Q: What chemical problem does this site on a Flavobacteriaceae glycerophosphodiester phosphodiesterase pose? The target is: MNIKKTILIACLTMSSIAFAQSNTPIKIGHRGAMGHIAENTVESVQKALDMGCDAIEIDIYRVKDGSLMVFHDETLERTSNGKGKIENYTKEELKQLFVDGQYQIPTLEEVINTINKQVVLNIELKGANTAEATAKVIETFKAKGWTDSNFIISSFKWNELEIMRQNNSNIDIAVLTSKDPADAIDFAHKVKAVAINPHFKKLNKENVSKIKQANLKIYPWTVNEIEDIQRMKSLQVDGIITNFLERL

The starting binder, a 64-residue minibinder, is: MKKVRINLKGFEKYQDLITLFGRLIEVNKKEGTAIFEMSEENLKEFKKEIEELGDEDLKFEVIE

Predicted complex (target, then binder):
């Protein structure tokens, strides 16, 4: 084979590899690795890291003393030995509780330190009035060598995403929605988002095409079953949020 | 506010979606149920979403 054929074969091989890699969705650990270790704990986050994830998603609330605590539900009962609304407690009070009988409720800072820039942290603004406080925490870590690229901010509370953009012009934003995700495109552009995070059952070829034409990435949640994962891959989504990283 | 009982297996399957419509106020592992509190507006939208899903594993009833 002459040198031109060898170069062409190598280019086709590199294109095939790059195309396959660009069509392989990034692996996003839901609340850490919640299929394996209790959700929204530093131990679950560490498990997701050990499993070779590309990003980790967590949920935050701003609690009574202004601390950002990592937790999913508005109330404490499902995953902890606490009772009532998490927002009615201080960090000190919440640190006395146990998740799944053995873990603590983390602060946002503890999760950021555990990840230590190894992967992107997707911070879902779950509670009220979280955006400004999150921006301030991120600025304190930027003073320590983190960058905006270490984070992506997501929420179903679109007003919180507007506030986040007002506080940080550069950070990545992903718009969460449970409706037709094509309807989120205009808002995503308004806040200069990089992604839409839809419910996986709301995706089809038509709305995926619209979102990609708008230059937005697609990170569906929460995709756990093998057949649903295969369907998301066939739609060429950019990442998959899952409880079970090993299935991706 | 209305109370909605949801089967626990169905809730766990669609947890992130269901929690958009209401607040979880009770889990009964023995009965295999979860109880949510929803506004009348959110309950209307929840019913529409569950119908659109069409998954027989997810069942609910309005109890107040």
């Amino acid at each position: 084979m002459n040198i031109k054929k060898t170069i062409l074969i190598a280019c086709l091989t590199m294109s095939s590899i790059a195309f396959a890699q660009s069509n392989t969705p990034i692996k996003i650990g839901h609340r850490g690795a919640m299929g394996h270790i209790a959700e929204n704990t530093v131990e679950s986050v560490q498990k997701a890291l050990d499993m070779g994830c590309d990003a980790i998603e967590i949920d935050i609330y701003r609690v009574k003393d202004g601390s950002l605590m990592v937790f999913h539900d508005e109330t404490l009962e499902r995953t902890s030995n606490g009772k009532g609304k998490i927002e009615n407690y201080t960090k000190e009070e919440l640190k006395q509780l146990f998740v799944d009988g053995q873990y603590q409720i983390p602060t946002l800072e503890e999760v950021i330190n555990t990840i230590n820039k190894q992967v992107v942290l997707n911070i879902e603004l779950k509670g009220a009035n979280t955006a400004e406080a999150t921006a301030k925490v991120i600025e304190t870590f930027k003073a320590k060598g983190w960058t905006d690229s270490n984070f992506i901010i997501s929420s179903f509370k679109w007003n919180e995403l507007e506030i986040m953009r007002q506080n940080n012009s550069n950070i990545d934003i992903a718009v969460l929605t449970s409706k037709d995700p094509a309807d989120a495109i205009d808002f995503a552009h308004k806040v200069k988002a990089v992604a839409i995070n839809p419910h996986f059952k709301k995706l089809n070829k038509e709305n995926v095409s619209k979102i990609k034409q708008a230059n937005l990435k697609i990170y569906p949640w929460t995709v756990n079953e093998i057949e649903d994962i295969q369907r998301m891959k066939s739609l060429q989504v950019d990442g998959i949020i899952t409880n079970f990283l090993e299935r991706l | 506010m209305k109370k909605v009982r949801i089967n626990l297996k169905g809730f766990e399957k669609y947890q992130d979606l269901i929690t958009l419509f209401g607040r979880l106020i009770e889990v009964n592992k023995k009965e295999g149920t979860a109880i949510f509190e929803m506004s009348e507006e959110n309950l209307k939208e929840f019913k529409k979403e569950i119908e659109e899903l069409g998954d027989e594993d997810l069942k609910f009833e309005v109890i107040e």

A: The site is largely made of loops that mix acidic, basic and aromatic side chains, so a binder must satisfy polar groups while sitting near charges of both signs. The structures and binding effects here, however plausible, are computed rather than measured. Each step is compared with the best design so far, the reference.

Q: Would D55W, in a binder loop, give a stronger or weaker predicted binder?

A: Much weaker. Asp55 only grazes the target's Lys201, and tryptophan finds no lasting partner. Binder Tyr14, Thr19 and Arg23 lose contact with target His199, His72 and Thr75, respectively. The bulky ring may disturb the fit, though the contacts give no clear cause.

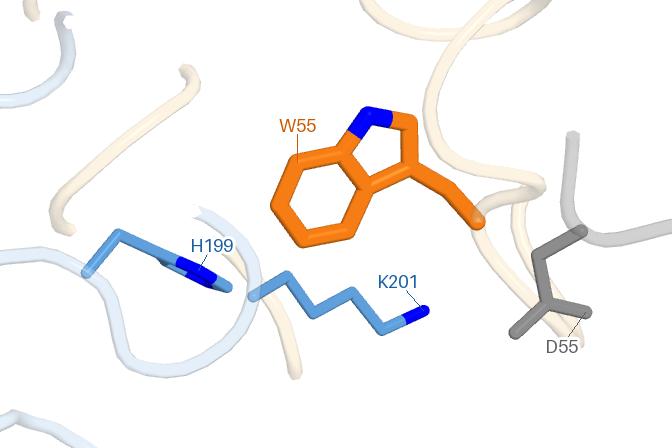
D55W with target His199 and Lys201; in close-ups the old side chain is gray, the new one orange and the target's residues blue. Only one of the repeated predictions is pictured each time, with dashes for its possible hydrogen bonds; a bond that most other predictions lack is treated as absent in the text.

Q: Would L20Y, in the binder's first helix, tighten or loosen the modelled grip?

A: Loosen it greatly. Leu20 rests against the target's Phe156, and tyrosine also reaches Ser178 and Lys179. However, binder Asp16 loses its hydrogen bond to target Thr222, suggesting that the larger ring displaces the helix.

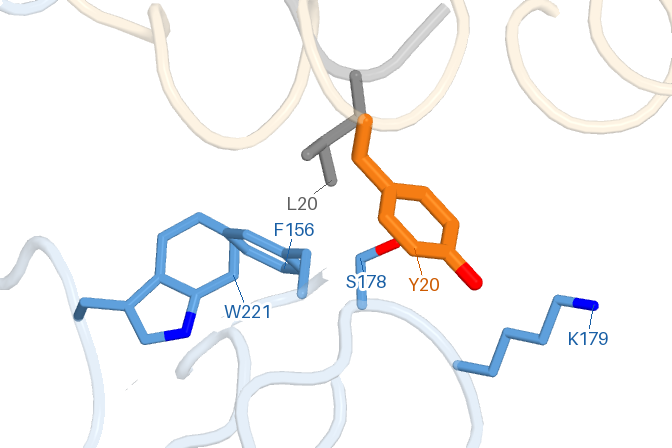
L20Y with target Phe156, Ser178, Lys179 and Trp221.

Q: Might L53W, in the binder's second helix, be expected to bind more poorly?

A: Yes, far poorer binding is expected. Leu53 lies against the target's Lys201, which tryptophan merely brushes. The indole probably fits this spot less well than leucine.

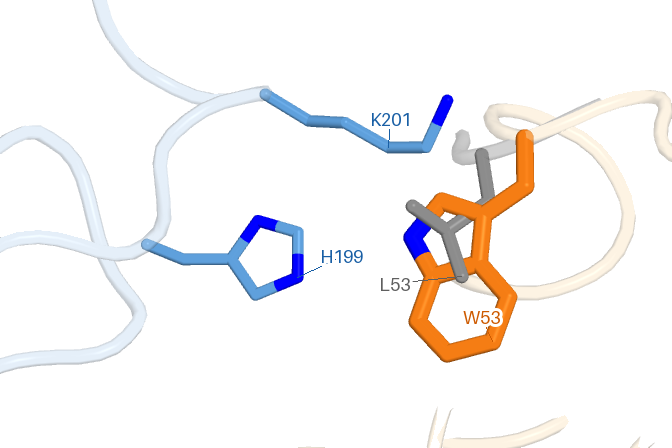
L53W with target His199 and Lys201.

Q: Is the predicted effect of E52D, in the same helix, enhancing, neutral or detrimental?

A: Neutral, so the reference stays. Glu52 forms a salt bridge with the target's Lys202, and the shorter aspartate loses it. That bridge seems dispensable, perhaps because binder Glu49 pairs with the same lysine.

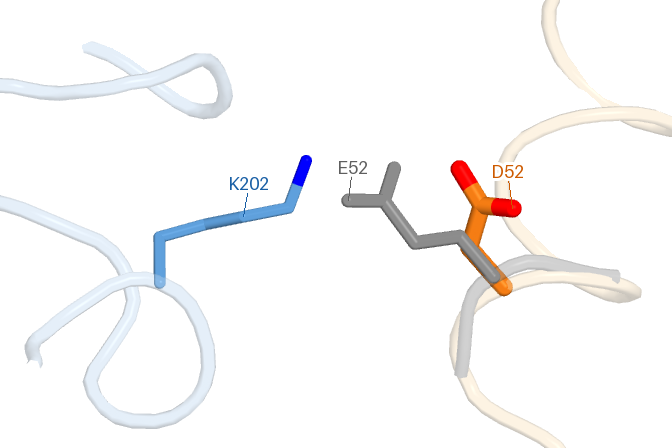
E52D with target Lys202.

Q: With D16G, in the first helix, is the predicted binder stronger or weaker?

A: Much weaker. Asp16 hydrogen-bonds to the target's His30, His72 and Thr222, forms a salt bridge with Arg31 and lies against Trp221. With glycine, no reliable binding arrangement emerges. Removing the side chain probably removes an anchor, and glycine can also destabilize a helix.

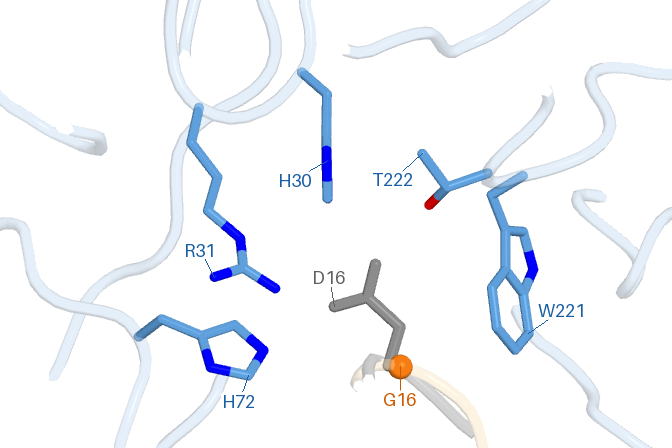
D16G, laid onto the earlier design's pose, with target His30, Arg31, His72, Trp221 and Thr222.

Q: Does Q15D, next door, tighten or loosen the computed hold?

A: It tightens it, and this becomes the reference. Gln15 hydrogen-bonds to the target's Arg31, whereas aspartate forms salt bridges with Arg31 and Arg78 and touches His72. Pairing with the arginines apparently outweighs repulsion from the target's nearby Glu39 and Asp73.

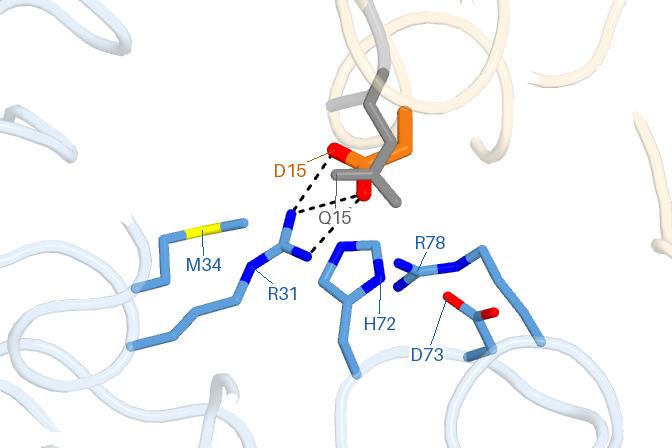
Q15D with target Arg31, Met34, His72, Asp73 and Arg78.

Q: Should we expect poorer binding from L24V, in the binder's second strand?

A: No, it is predicted to bind better, and it joins Q15D in the reference. Both residues hydrogen-bond through their backbone to the target's Thr75. Binder Arg23 gains a salt bridge with target Glu74, Tyr14 a hydrogen bond to Lys201, and Thr19 contact with His72, although Asp15 loses its bridge to Arg78. Valine is compact and favors strands, so it may seat its neighbors better.

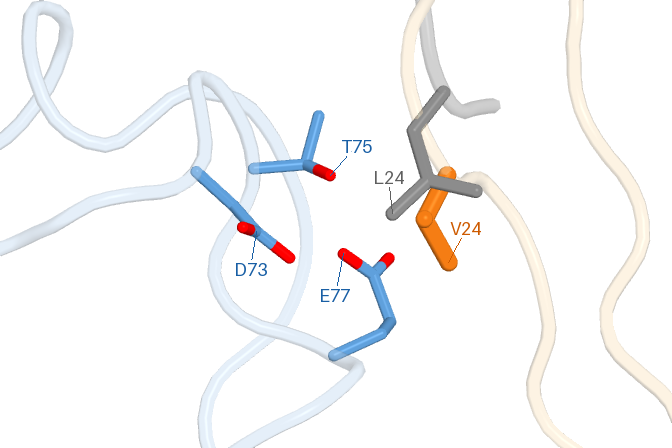
L24V with target Asp73, Thr75 and Glu77.

Q: How would you classify the predicted effect of D16E on affinity?

A: Neutral, and it is not carried forward. Glutamate keeps the links to the target's His30, His72, Arg31 and Trp221. It gives up Thr222 but adds a salt bridge to Lys126 and contact with Phe156, while approaching the acidic Asp59. The exchanges seem to balance, with the carboxylate mattering more than its exact reach.

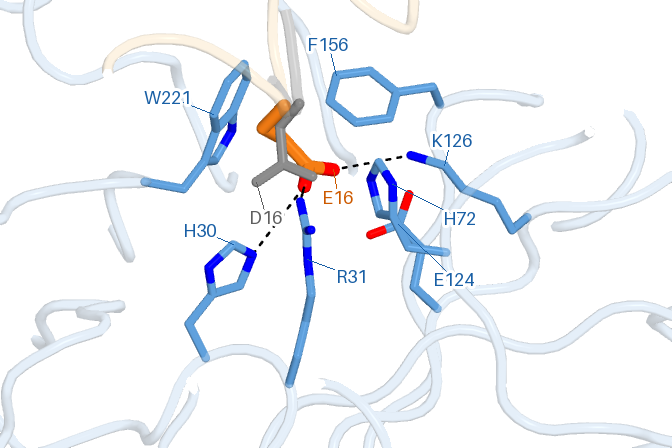
D16E with target His30, Arg31, His72, Glu124, Lys126, Phe156 and Trp221.

Q: Does L20V make the modelled binding stronger or weaker?

A: Much weaker. Valine still touches the target's Phe156, but binder Tyr14 loses its hydrogen bond to target Lys201, and Arg23 leaves Thr75. Shorter and less suited to helices, valine may fill this space poorly.

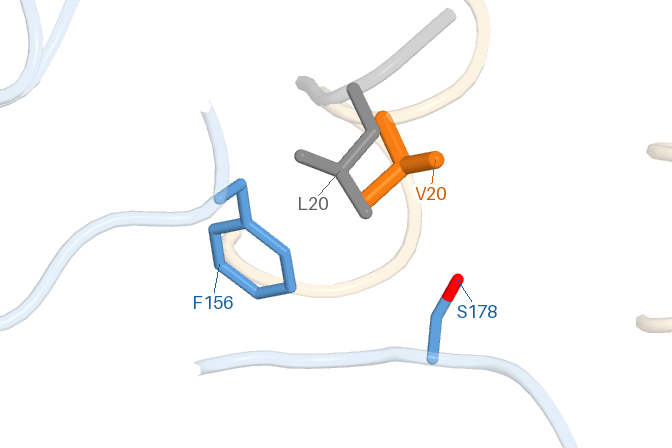
L20V with target Phe156 and Ser178.

Q: Would D16L tighten or loosen the predicted grip?

A: Loosen it considerably. Leucine touches the target's Phe156 and Trp221 but loses all of aspartate's hydrogen bonds and the salt bridge to Arg31. Taken with glycine and glutamate, this suggests that the pocket needs a carboxylate and that filling it is not enough.

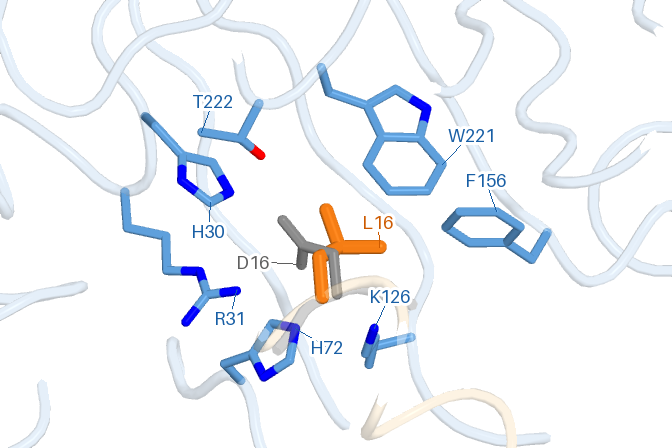
D16L with target His30, Arg31, His72, Lys126, Phe156, Trp221 and Thr222.

Q: Might Y14R, in the first helix, be expected to bind more poorly?

A: Yes, much poorer binding is predicted. Tyr14 hydrogen-bonds to the target's Lys201, while arginine has no stable partner. The binder shifts, and its Asp16 loses target His30 and Arg31. A positive charge near the lysine, or loss of the ring, could be responsible.

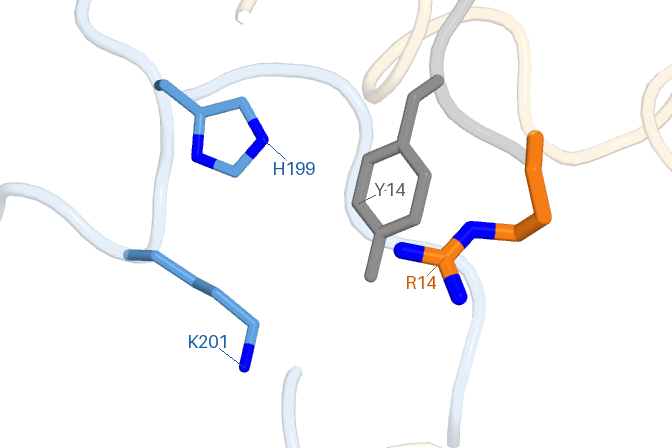
Y14R with target His199 and Lys201.

Q: Is K47R, in the second helix, predicted to be enhancing, neutral or detrimental?

A: Neutral, leaving the reference unchanged. Neither side chain engages the target persistently, and the charge is conserved, so little difference is unsurprising.

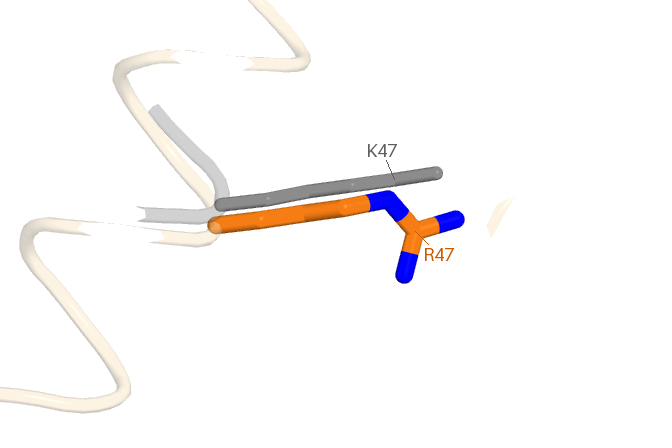
K47R, with no target residue close enough to be drawn.

Q: Would A34L, in the binder's third strand, give a stronger or weaker binder?

A: Stronger, by prediction, and it enters the reference. Neither alanine nor leucine has a lasting contact with the target, but binder Asp15 regains its salt bridge to target Arg78. That bridge also returns with L20V, so it is an incomplete explanation. Leucine might improve the binder's own packing, though the contacts do not establish this.

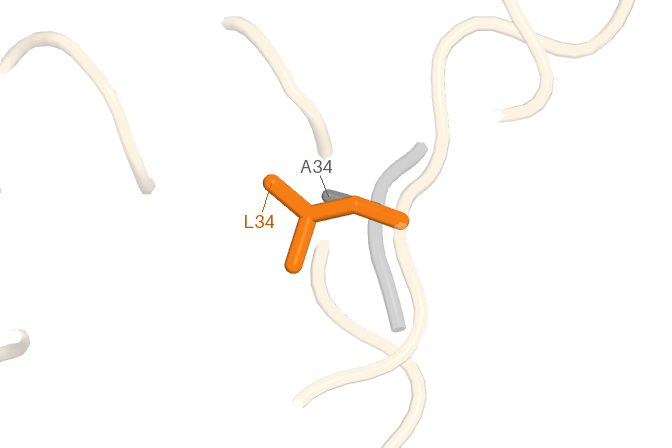
A34L, with no target residue close enough to be drawn.

Q: Does L20W tighten or loosen the modelled hold?

A: It loosens it. Tryptophan keeps leucine's contact with the target's Phe156 and adds Lys126 and Lys157, while binder Asp16 moves near the target's like-charged Asp59. Since tyrosine and valine also fare worse, leucine's particular size and shape seem to suit this spot.

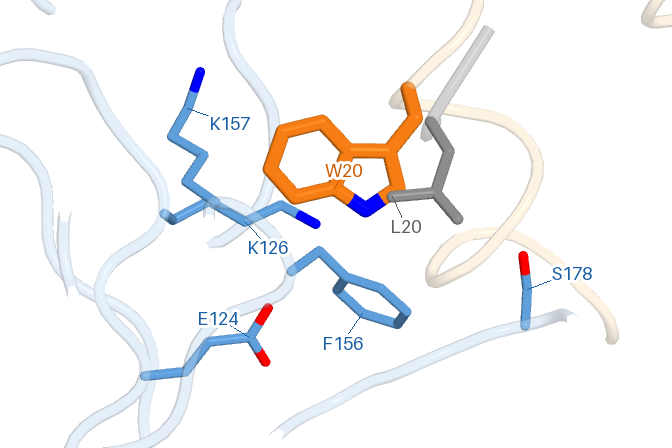
L20W with target Glu124, Lys126, Phe156, Lys157 and Ser178.

Q: Might V24Y be expected to bind more poorly?

A: Yes, poorer binding is expected. Tyrosine keeps the backbone bond to the target's Thr75, spreads over Asp73, Thr75, Glu77 and Arg78, and adds hydrogen bonds to Asp73 and to the loop's backbone. Yet binder Arg23 loses its Glu74 salt bridge and its Thr75 contact. The ring may gain its contacts at its neighbor's expense.

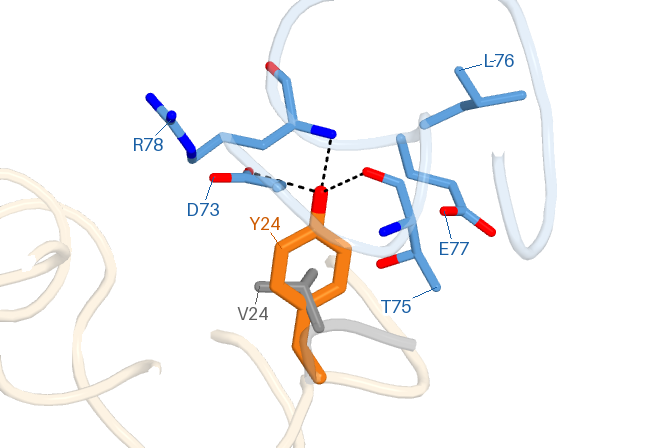
V24Y with target Asp73, Thr75, Leu76, Glu77 and Arg78.

Q: Which design comes out best overall?

A: The one carrying Q15D, L24V and A34L, which is predicted to bind far better than the start, with a confidently modelled interface. Its sequence is: MKKVRINLKGFEKYDDLITLFGRVIEVNKKEGTLIFEMSEENLKEFKKEIEELGDEDLKFEVIE

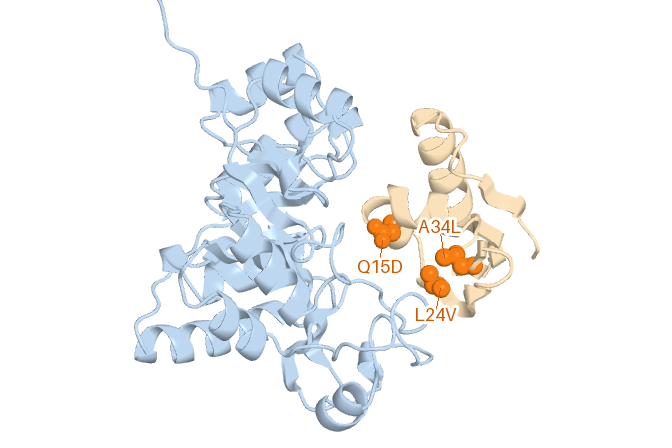
The final complex, with the target pale blue, the binder pale orange and the side chains that differ from the start as orange spheres.

Q: What does this target want from a binder?

A: The predictions favor an interface centered on the binder's first helix. Position 16 needs a carboxylate, aspartate or glutamate, for the target's His30, Arg31 and His72, and position 15 benefits from aspartate facing Arg31 and Arg78. Leucine suits position 20 against target Phe156, and tyrosine suits position 14 beside target Lys201.

On the binder's second strand, they favor a compact valine at 24, bonded through its backbone to target Thr75, with Arg23 free to reach target Glu74. Away from the interface, leucine is preferred to alanine at 34, while the conservative replacements at 47 and 52 matter little.

They disfavor glycine or leucine at 16, arginine at 14, valine at 20, and the large aromatics tried at 20, 24, 53 and 55, even where those rings touch more of the target.